The target is a bacterial EndoU nuclease domain-containing protein from Ferrimonas, possibly just one domain of it: MRMTNLFFSLIVSTLIWSSVTQAKTCHQNHTAWSNTKPAVNVGHVITGEINKNGKAVGFHSRSGGHDPAGANMIKVLKGPNAKGIYTGQVTLCNGAGWTAKNGFSSFFPDSWTQDQVVQKIIEAHAAAGSPKTGKFSGKVDGITIEGYMCNEGQANCPKGNINTAYPLFL

The starting design is an 81-residue minibinder: MDIIEFVKNTIAELEKLLEESKDPEAKELIRELINEAQEYLYQLKRFKKFYKDDEDDKDLKSNFITNSKKDLSELVALAKQ

Predicted structure:
Amino acid sequence: MRMTNLFFSLIVSTLIWSSVTQAKTCHQNHTAWSNTKPAVNVGHVITGEINKNGKAVGFHSRSGGHDPAGANMIKVLKGPNAKGIYTGQVTLCNGAGWTAKNGFSSFFPDSWTQDQVVQKIIEAHAAAGSPKTGKFSGKVDGITIEGYMCNEGQANCPKGNINTAYPLFL
Amino acid sequence: MDIIEFVKNTIAELEKLLEESKDPEAKELIRELINEAQEYLYQLKRFKKFYKDDEDDKDLKSNFITNSKKDLSELVALAKQ
């Protein structure tokens, strides 16, 4: 009895699938400063960014109920409360894909424009005594706003400016 | 060990490394790592206020604590380089 030679041609089909299921590019945000004195890091506060340790940080505003480019609200966790503050799980673009923020973000009211968010943060900073370094906490419109100033010698973060700020949900 | 105690211990270790460091560039890095660890402390304290021990929040709570311990350990490792 002769065995038939079944030498085939399964090779060709495997090469076509070496694809291009590559990571999609997305808009990665970076440090960006408001045109105010003190300046506010709107790249951190409004859009969020990836820090030097590769962690997703910031993203505290969704003006008009819309995610900014490079940021996604995944799930609302609590709120909105009576002041319009809410919390959620978020992801931020790292250039090639999306990094989940550890924990949650608290959000300023969606009715605040980006300019209003900046102004309210500056008002809270002033109410806290206008510190040039360290943490501040101030109350504006019944909302407690916490933030951190730029540290002395911090790269791309001039002393006296507001590097981060967020509303307290309670 | 409780996660709040873990974070406080991490900050104390970074503060010791800052005090011991003589290199201005290393001191700048360690100050940034301390600020990041303090943000973890504040977020974890607020997490207890926002999320009660109920079934709906259970996986979120466990993941947040686990990932926070990992991230905090990485801050100490960076400070020692």
């Amino acid at each position: 009895m002769r065995m038939t030679n079944l030498f085939f041609s399964l090779i060709v089909s495997t090469l076509i699938w070496s694809s291009v299921t590559q990571a999609k590019t997305c808009h990665q945000n970076h440090t960006a400063w408001s045109n105010t004195k003190p300046a506010v890091n709107v790249g951190h506060v409004i859009t969020g960014e990836i820090n030097k340790n590769g962690k997703a940080v910031g993203f505290h505003s969704r003006s008009g109920g819309h995610d900014p480019a490079g940021a996604n609200m995944i799930k609302v966790l609590k709120g909105p409360n009576a002041k319009g503050i809410y919390t959620g799980q978020v992801t931020l673009c790292n250039g090639a894909g999306w990094t989940a923020k550890n924990g949650f973000s608290s959000f300023f009211p969606d009715s605040w424009t980006q300019d209003q968010v900046v102004q309210k943060i500056i008002e809270a900073h002033a109410a806290a005594g206008s510190p040039k370094t360290g943490k501040f906490s101030g109350k504006v419109d019944g909302i407690t706003i916490e933030g951190y100033m730029c540290n002395e010698g911090q790269a791309n973060c001039p002393k006296g400016n507001i590097n981060t700020a967020y509303p307290l949900f309670l | 060990m409780d996660i709040i105690e873990f974070v406080k211990n991490t900050i104390a270790e970074l503060e010791k490394l800052l005090e011991e460091s003589k290199d201005p560039e290393a001191k700048e890095l360690i100050r940034e790592l301390i600020n990041e660890a303090q943000e973890y402390l504040y977020q974890l304290k607020r997490f207890k206020k926002f999320y009660k021990d109920d079934e709906d929040d259970k996986d979120l709570k466990s993941n947040f604590i686990t990932n926070s311990k990992k991230d905090l350990s990485e801050l100490v490792a960076l400070a020692k380089q």

Every structure and binding outcome here is predicted by computation, and none has been measured.

What happens if the binder changes glutamate 28 to aspartate, tyrosine 51 to tryptophan and leucine 78 to lysine? The design is predicted to bind more weakly than the start, and it cannot be placed reliably on the target. The original Tyr51 rests against the target's Leu77, Lys78 and Phe104 and hydrogen-bonds to Thr87, while Glu28 touches Gly153 and Leu78 grazes Asn53. Tryptophan is bulkier and lacks tyrosine's hydroxyl, a possible cost, though any of the swaps could be responsible.

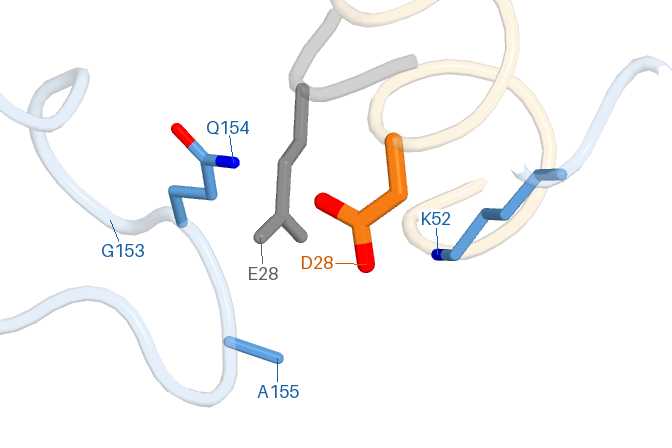
Glutamate 28 to aspartate near the target's Lys52, Gly153 and Gln154, with the old side chain gray, the new one orange and target residues blue. Dashes in these pictures mark polar contacts in a single prediction; some don't hold up in repeat predictions, and the text doesn't count them.

How does tyrosine 51 to tryptophan fare alongside arginine 46 to lysine and leucine 78 to aspartate? It comes out behind in the prediction, with no dependable pose. Arg46, on the binder's second helix, forms a salt bridge with the target's Glu146 and lies against Leu168. Lysine keeps the charge but loses the broad, flat guanidinium group. Tryptophan is common to both losses, yet it is never tested alone.

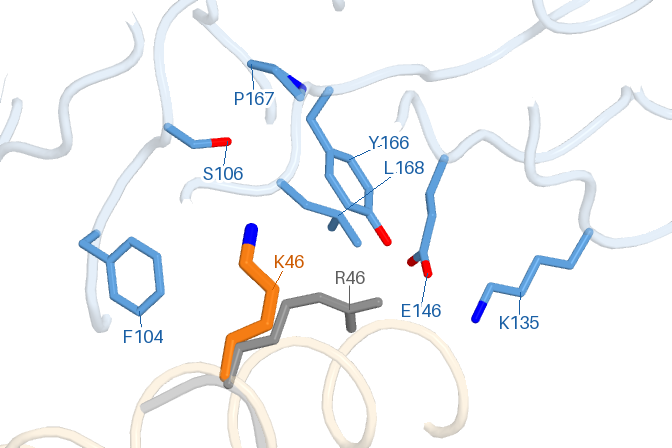
Arginine 46 to lysine, laid onto the earlier pose near the target's Glu146 and Leu168.

What about lysine 27 to arginine, lysine 49 to glutamate and phenylalanine 64 to leucine? Predicted binding is worse, and the placement is uncertain. Lys27 has no steady partner, but Lys49 leans on the target's Leu170, and Phe64, on the third helix, covers Asn102 and Gly103. A flat ring may suit the exposed backbone around a glycine better than branched leucine does.

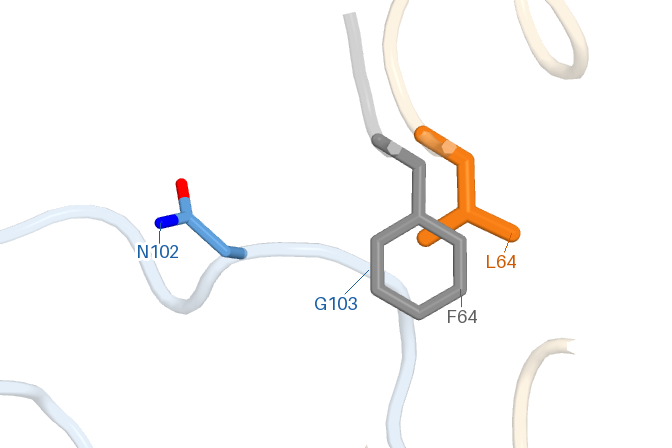
Phenylalanine 64 to leucine beside the target's Asn102 and Gly103.

What does tyrosine 42 to methionine do on its own? The design scores below the start and has no convincing pose. Tyr42 sits on the second helix against the target's Lys135 and Tyr148. Methionine is hydrophobic but flexible, with neither ring nor hydroxyl, so this single swap suggests that the site favors tyrosine's rigid shape, its polar tip or both.

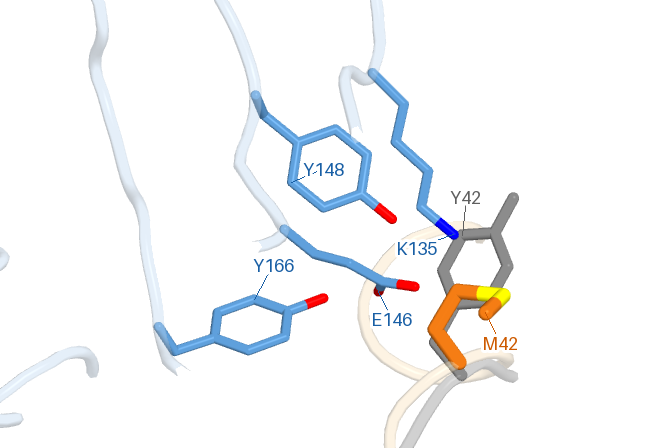
Tyrosine 42 to methionine, laid onto the earlier pose near the target's Lys135, Tyr148 and Tyr166.

Where do asparagine 35 to aspartate, arginine 46 to lysine and phenylalanine 47 to leucine lead? They give weaker predicted binding and an unresolved arrangement. In the start, Asn35 hydrogen-bonds to the target's Asn151, Arg46 pairs with Glu146, and Phe47 meets Phe104. Similar-looking replacements can still remove useful chemistry: here an amide donor, a guanidinium group and an aromatic ring all go at once.

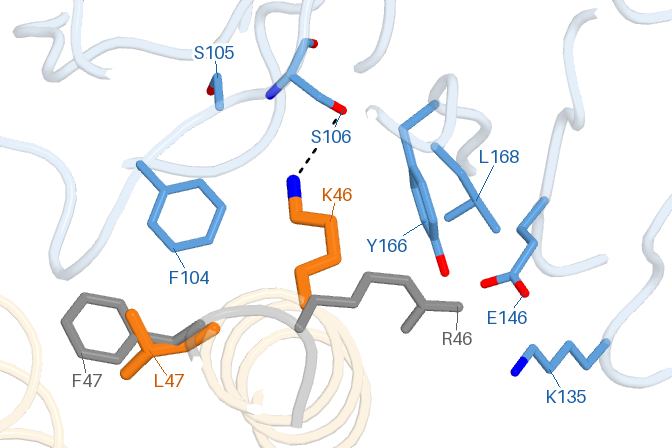
Arginine 46 to lysine and phenylalanine 47 to leucine near the target's Phe104, Glu146 and Leu168.

What follows from glutamate 32 to phenylalanine, glutamate 36 to aspartate and glutamate 39 to aspartate? The design falls behind in the prediction, without a trustworthy pose. Glu32 makes a salt bridge with the target's Lys52, Glu36 hydrogen-bonds to Asn51 and Asn53, and Glu39 only brushes Tyr148. Phenylalanine cannot balance the lysine's charge, which may contribute, although the two shortened acids could also matter.

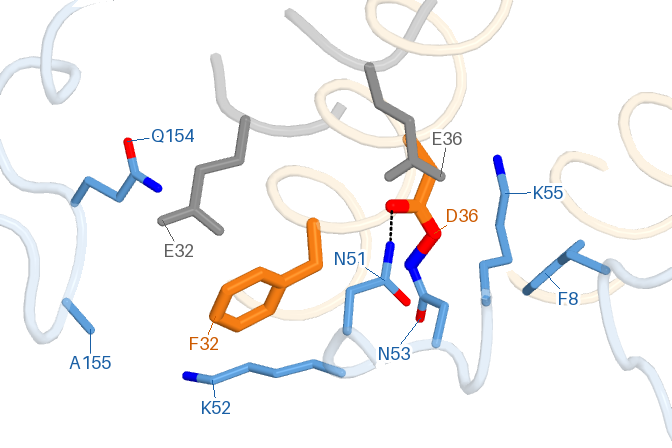
Glutamate 32 to phenylalanine and glutamate 36 to aspartate beside the target's Asn51, Lys52 and Asn53.

How do glutamate 32 to asparagine, phenylalanine 64 to threonine and asparagine 67 to alanine compare with the start? They are predicted to bind worse, and no clear pose emerges. The binder gives up an acid facing the target's Lys52, the ring over Asn102 and Gly103, and a glancing contact with Asn102. Either of the first two losses could plausibly weaken the interface.

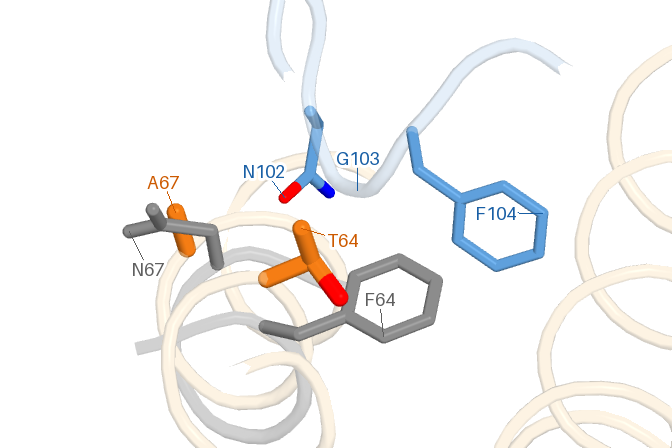
Phenylalanine 64 to threonine and asparagine 67 to alanine, laid onto the earlier pose by the target's Asn102 and Gly103.

And glutamine 38 to arginine alone? It scores below the start, with its position on the target in doubt. Gln38, on the second helix, hardly reaches the target's Tyr148. The swap adds length and positive charge, but so faint an original contact does not explain the result.

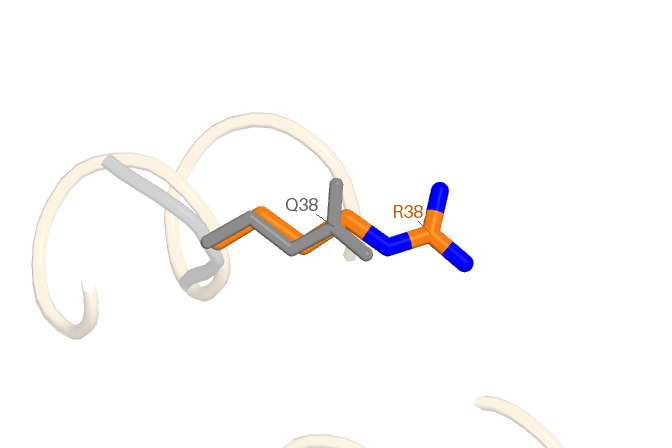
Glutamine 38 to arginine, with no target residue close enough to be drawn.

What if the only swap is asparagine 35 to alanine? The design is predicted to bind more weakly and finds no reliable placement. Alanine usually suits a helix, but its methyl group cannot replace the hydrogen bond from Asn35 to the target's Asn151. That suggests the amide helps position the starting binder.

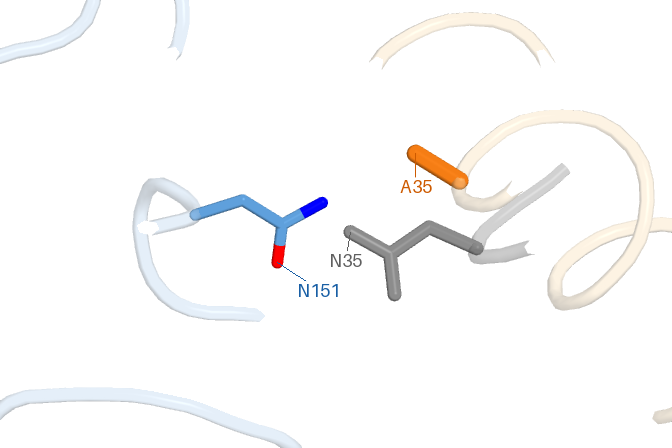
Asparagine 35 to alanine opposite the target's Asn151.

What comes of serine 21 to glutamine, asparagine 35 to phenylalanine and glutamine 43 to asparagine? The prediction puts this design behind, with an uncertain pose. Ser21 lies in a binder loop without a lasting target contact, and Gln43 skims the target's Lys101, Asn102 and Phe104. Like alanine, phenylalanine cannot keep the side-chain hydrogen bond to Asn151, a possible shared cause.

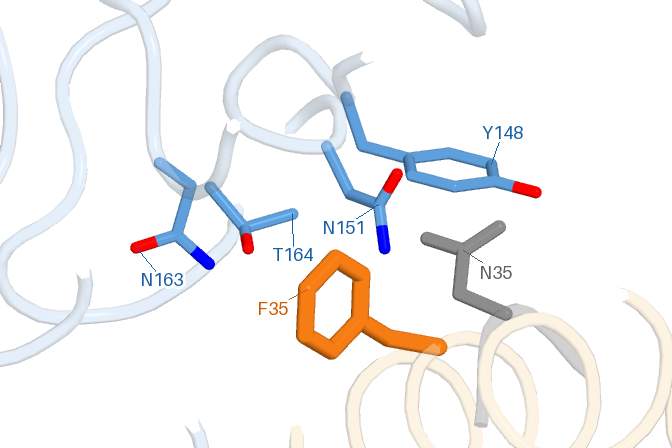
Asparagine 35 to phenylalanine near the target's Tyr148, Asn151 and Asn163.

How does the binder take lysine 22 to aspartate, glutamine 43 to lysine and serine 68 to phenylalanine? It is predicted to bind worse, and its placement is unclear. Lys22 has no regular target partner. A lysine at 43 could bring positive charge near the target's Lys101, while phenylalanine at 68 removes the small hydroxyl that hydrogen-bonds to Asn102. The result cannot separate these possibilities.

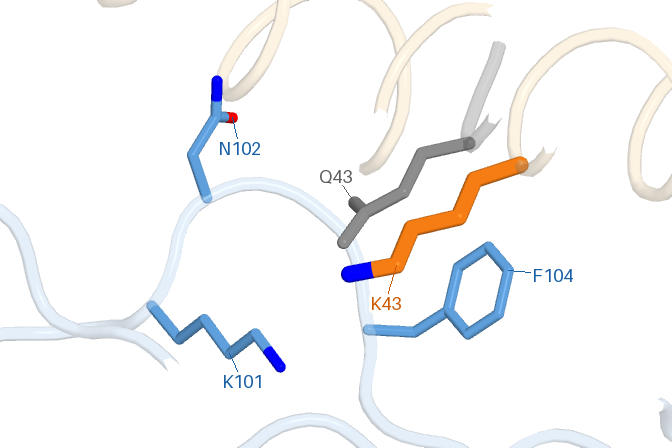
Glutamine 43 to lysine, laid onto the earlier pose near the target's Lys101, Asn102 and Phe104.

What is the effect of glutamate 32 to tyrosine, glutamate 36 to isoleucine and glutamate 74 to arginine? The design scores below the start and lacks a credible pose. Glu32 and Glu74 pair with the target's Lys52 and Lys55, respectively, and Glu36 bonds to Asn51 and Asn53. Removing these acids and adding an arginine probably makes a poor electrostatic match for this lysine-bearing stretch.

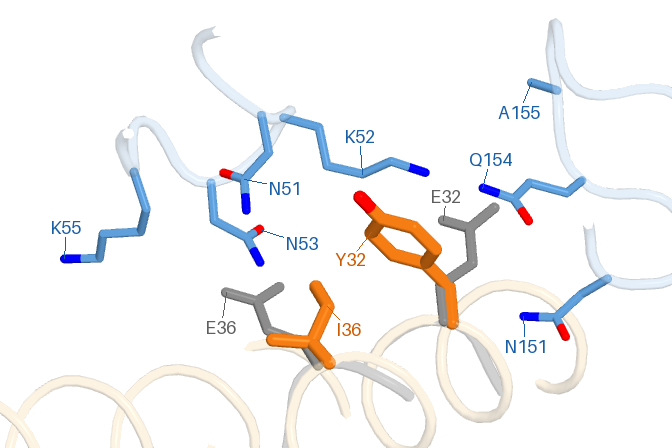
Glutamate 32 to tyrosine and glutamate 36 to isoleucine, laid onto the earlier pose near the target's Asn51, Lys52 and Lys55.

What about glutamate 28 to aspartate with glutamate 36 to tyrosine and asparagine 67 to tyrosine? This design also comes out behind in the prediction, with no settled pose. The side chain touching the target's Gly153 gets shorter, while large rings replace the residues by Asn51, Asn53 and Asn102. Crowding is conceivable, but there are no dependable new contacts to confirm it.

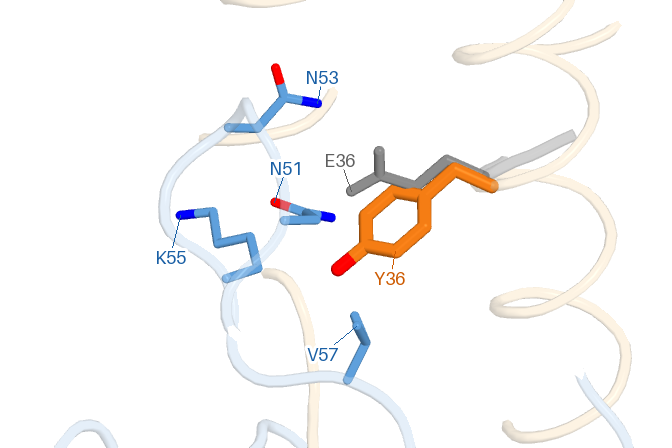
Glutamate 36 to tyrosine, laid onto the earlier pose by the target's Asn51, Asn53 and Lys55.

How do asparagine 35 to histidine, serine 68 to tyrosine and aspartate 71 to tryptophan turn out? Binding is predicted to be weaker, and the arrangement is doubtful. Asn35 and Ser68 hydrogen-bond to the target's Asn151 and Asn102, and Asp71 lies against Lys55 in a salt bridge. The larger rings may fit these polar spots poorly, and tryptophan cannot supply the negative charge.

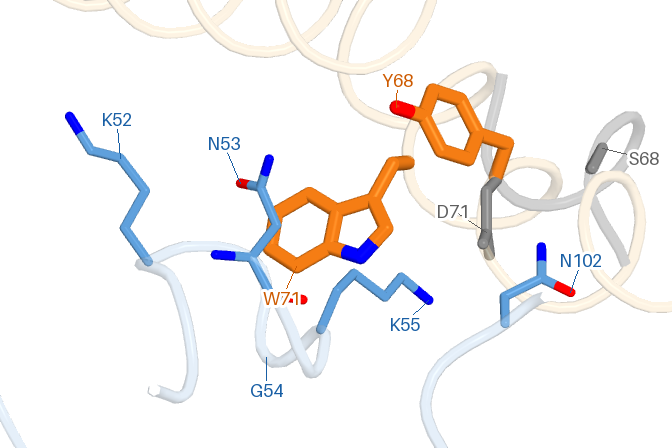
Serine 68 to tyrosine and aspartate 71 to tryptophan, laid onto the earlier pose near the target's Lys55 and Asn102.

What does arginine 31 to phenylalanine do by itself? The design is predicted to bind far more tightly and becomes the best design so far. Arg31, on the second helix, only grazes the target's Asn151, whereas Phe31 nestles against Cys150, Asn151, Gln154, Cys157 and Asn163. A rigid, uncharged ring seems to fill this surface much better than a flexible cation.

The pose shifts too. The target's Lys52 now takes its salt bridge from Glu28 instead of Glu32, which settles against Asn51, and the backbone of the binder's Lys27 bonds to Gln154. Arg46 leaves the target's Leu168, and Asn35 trades Asn151 for hydrogen bonds to Asn163 and Thr164. One swap can reorganize contacts well beyond its own position.

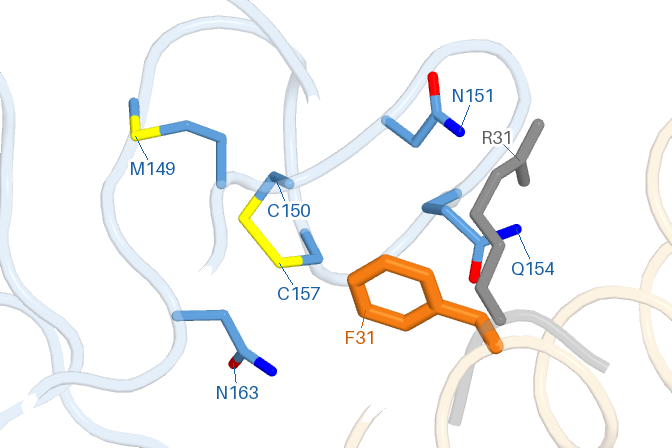
Arginine 31 to phenylalanine among the target's Cys150, Asn151, Gln154, Cys157 and Asn163, with the old binder laid onto the new pose.

With Phe31 carried forward, what happens on changing asparagine 35 to aspartate, glutamine 38 to arginine and tyrosine 51 to phenylalanine? The design scores below the best design so far. Asp35 keeps the bond to the target's Asn163 but loses Thr164 and Tyr148. Position 38 moves from Lys135 to Tyr148 and bonds to Asn151, while the ring at 51 moves from Lys78 to Leu77 and Phe104. Elsewhere, Glu28 gains the target's Ala155 but loses its salt bridge, and Phe31 exchanges Cys150 for Gly153. The new contacts apparently fail to repay the lost ones.

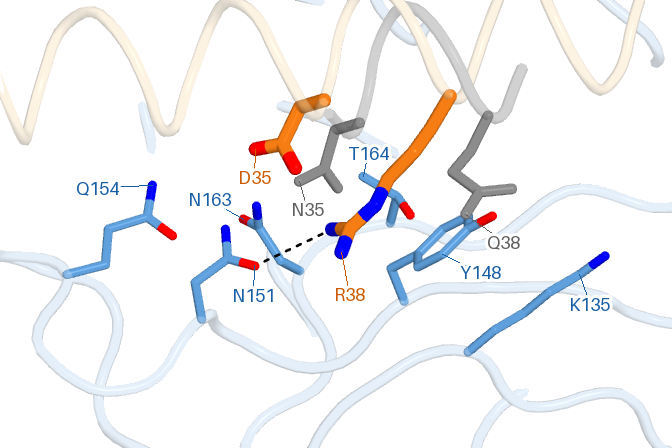
Asparagine 35 to aspartate and glutamine 38 to arginine near the target's Tyr148, Asn151 and Asn163.

How does the Phe31 design respond to tyrosine 42 to phenylalanine, phenylalanine 50 to leucine and tyrosine 51 to histidine? It is predicted to bind far worse. Tyr42 lies against the target's Phe104, Ser106, Tyr166 and Leu168, hydrogen-bonding to Ser106 and the backbone of Phe169. Phe42 loses those bonds and sits by Lys135, Tyr148 and Tyr166 in a shifted pose. Leu50 keeps the target's Phe169 but loses Leu170 and a backbone bond to Lys78, while His51 still touches Lys78. The missing hydroxyl at 42 would fit the methionine result too, though it is not isolated here.

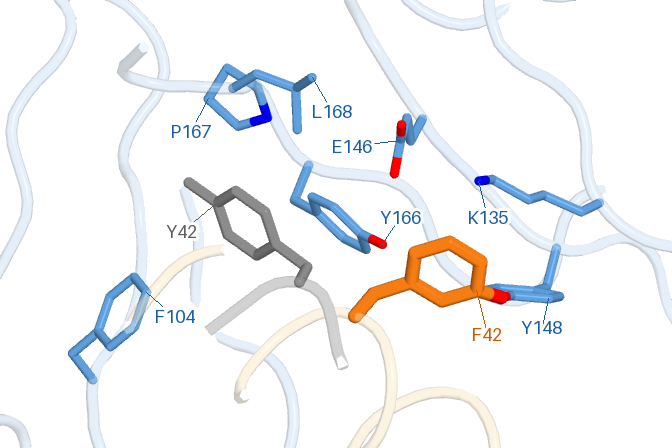
Tyrosine 42 to phenylalanine near the target's Phe104, Tyr148, Tyr166 and Leu168.

What do glutamate 32 to aspartate, glutamate 36 to leucine and glutamate 39 to aspartate do to the Phe31 design? They come out ahead in the prediction, and all are kept. Asp32 retains its contacts with the target's Asn51 and Lys52, including a bond to the lysine's backbone, and adds a salt bridge to Lys52. Leu36 gives up hydrogen bonds to Asn51 and Asn53 but stays against Lys55, whose hydrocarbon stem can suit leucine. Asp39 loses a salt bridge to Lys101 and contact with Tyr166. Elsewhere, Glu28 gains the target's Gln154 and Ala155, while Phe31 leaves both cysteines.

The shorter acid may meet Lys52 at a better distance, but no swap can take sole credit. Aspartate at 39 and the similar isoleucine at 36 both appeared in losing designs, so context probably matters.

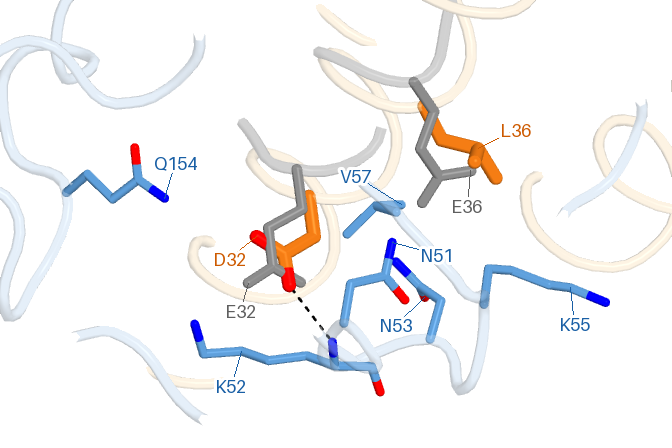
Glutamate 32 to aspartate and glutamate 36 to leucine beside the target's Asn51, Lys52 and Lys55.

This design is the best overall, carrying Phe31, Asp32, Leu36 and Asp39, and it is predicted to bind far better than the start, with a confidently modelled interface: MDIIEFVKNTIAELEKLLEESKDPEAKELIFDLINLAQDYLYQLKRFKKFYKDDEDDKDLKSNFITNSKKDLSELVALAKQ

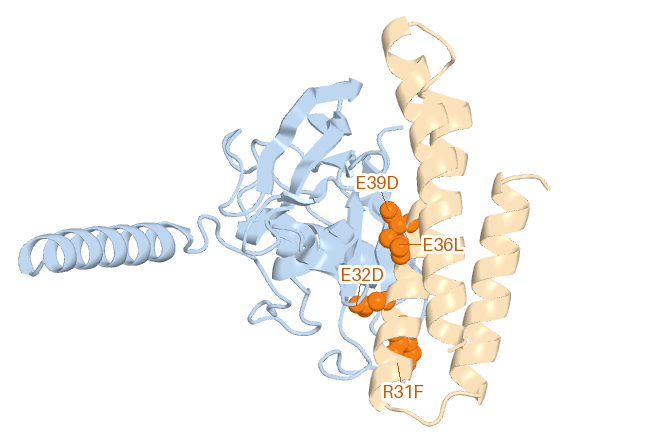
The final complex, with the target pale blue, the binder pale orange and the side chains that differ from the start as orange spheres.

For this target, the predictions most clearly favor phenylalanine at binder position 31, against the target's loop around Asn151, Gly153 and Gln154. They also favor acids facing its lysines: Glu28 and Asp32 at Lys52, Asp71 at Lys55 and Asp57 at Lys78, with Leu36 and Leu75 lying along Lys55. The binder's Tyr42, Arg46, Phe47 and Phe50 cover the hydrophobic patch around the target's Phe104 and Leu168 to Leu170. Tyr51 and Leu60 meet the target's Leu77, with the tyrosine also bonding to Thr87. Around the target's Asn102, the ring of Phe64 works alongside hydrogen bonds from Tyr40, Gln43, Asn67 and Ser68.

The predictions argue against methionine at 42, arginine at 38 and alanine at 35, each of which loses alone in the starting design. More tentatively, since the evidence comes from combined swaps, they favor keeping the acid at 32, the tyrosine at 51 and the phenylalanines at 47, 50 and 64, and avoiding bulky rings at 35, 36, 67, 68 and 71.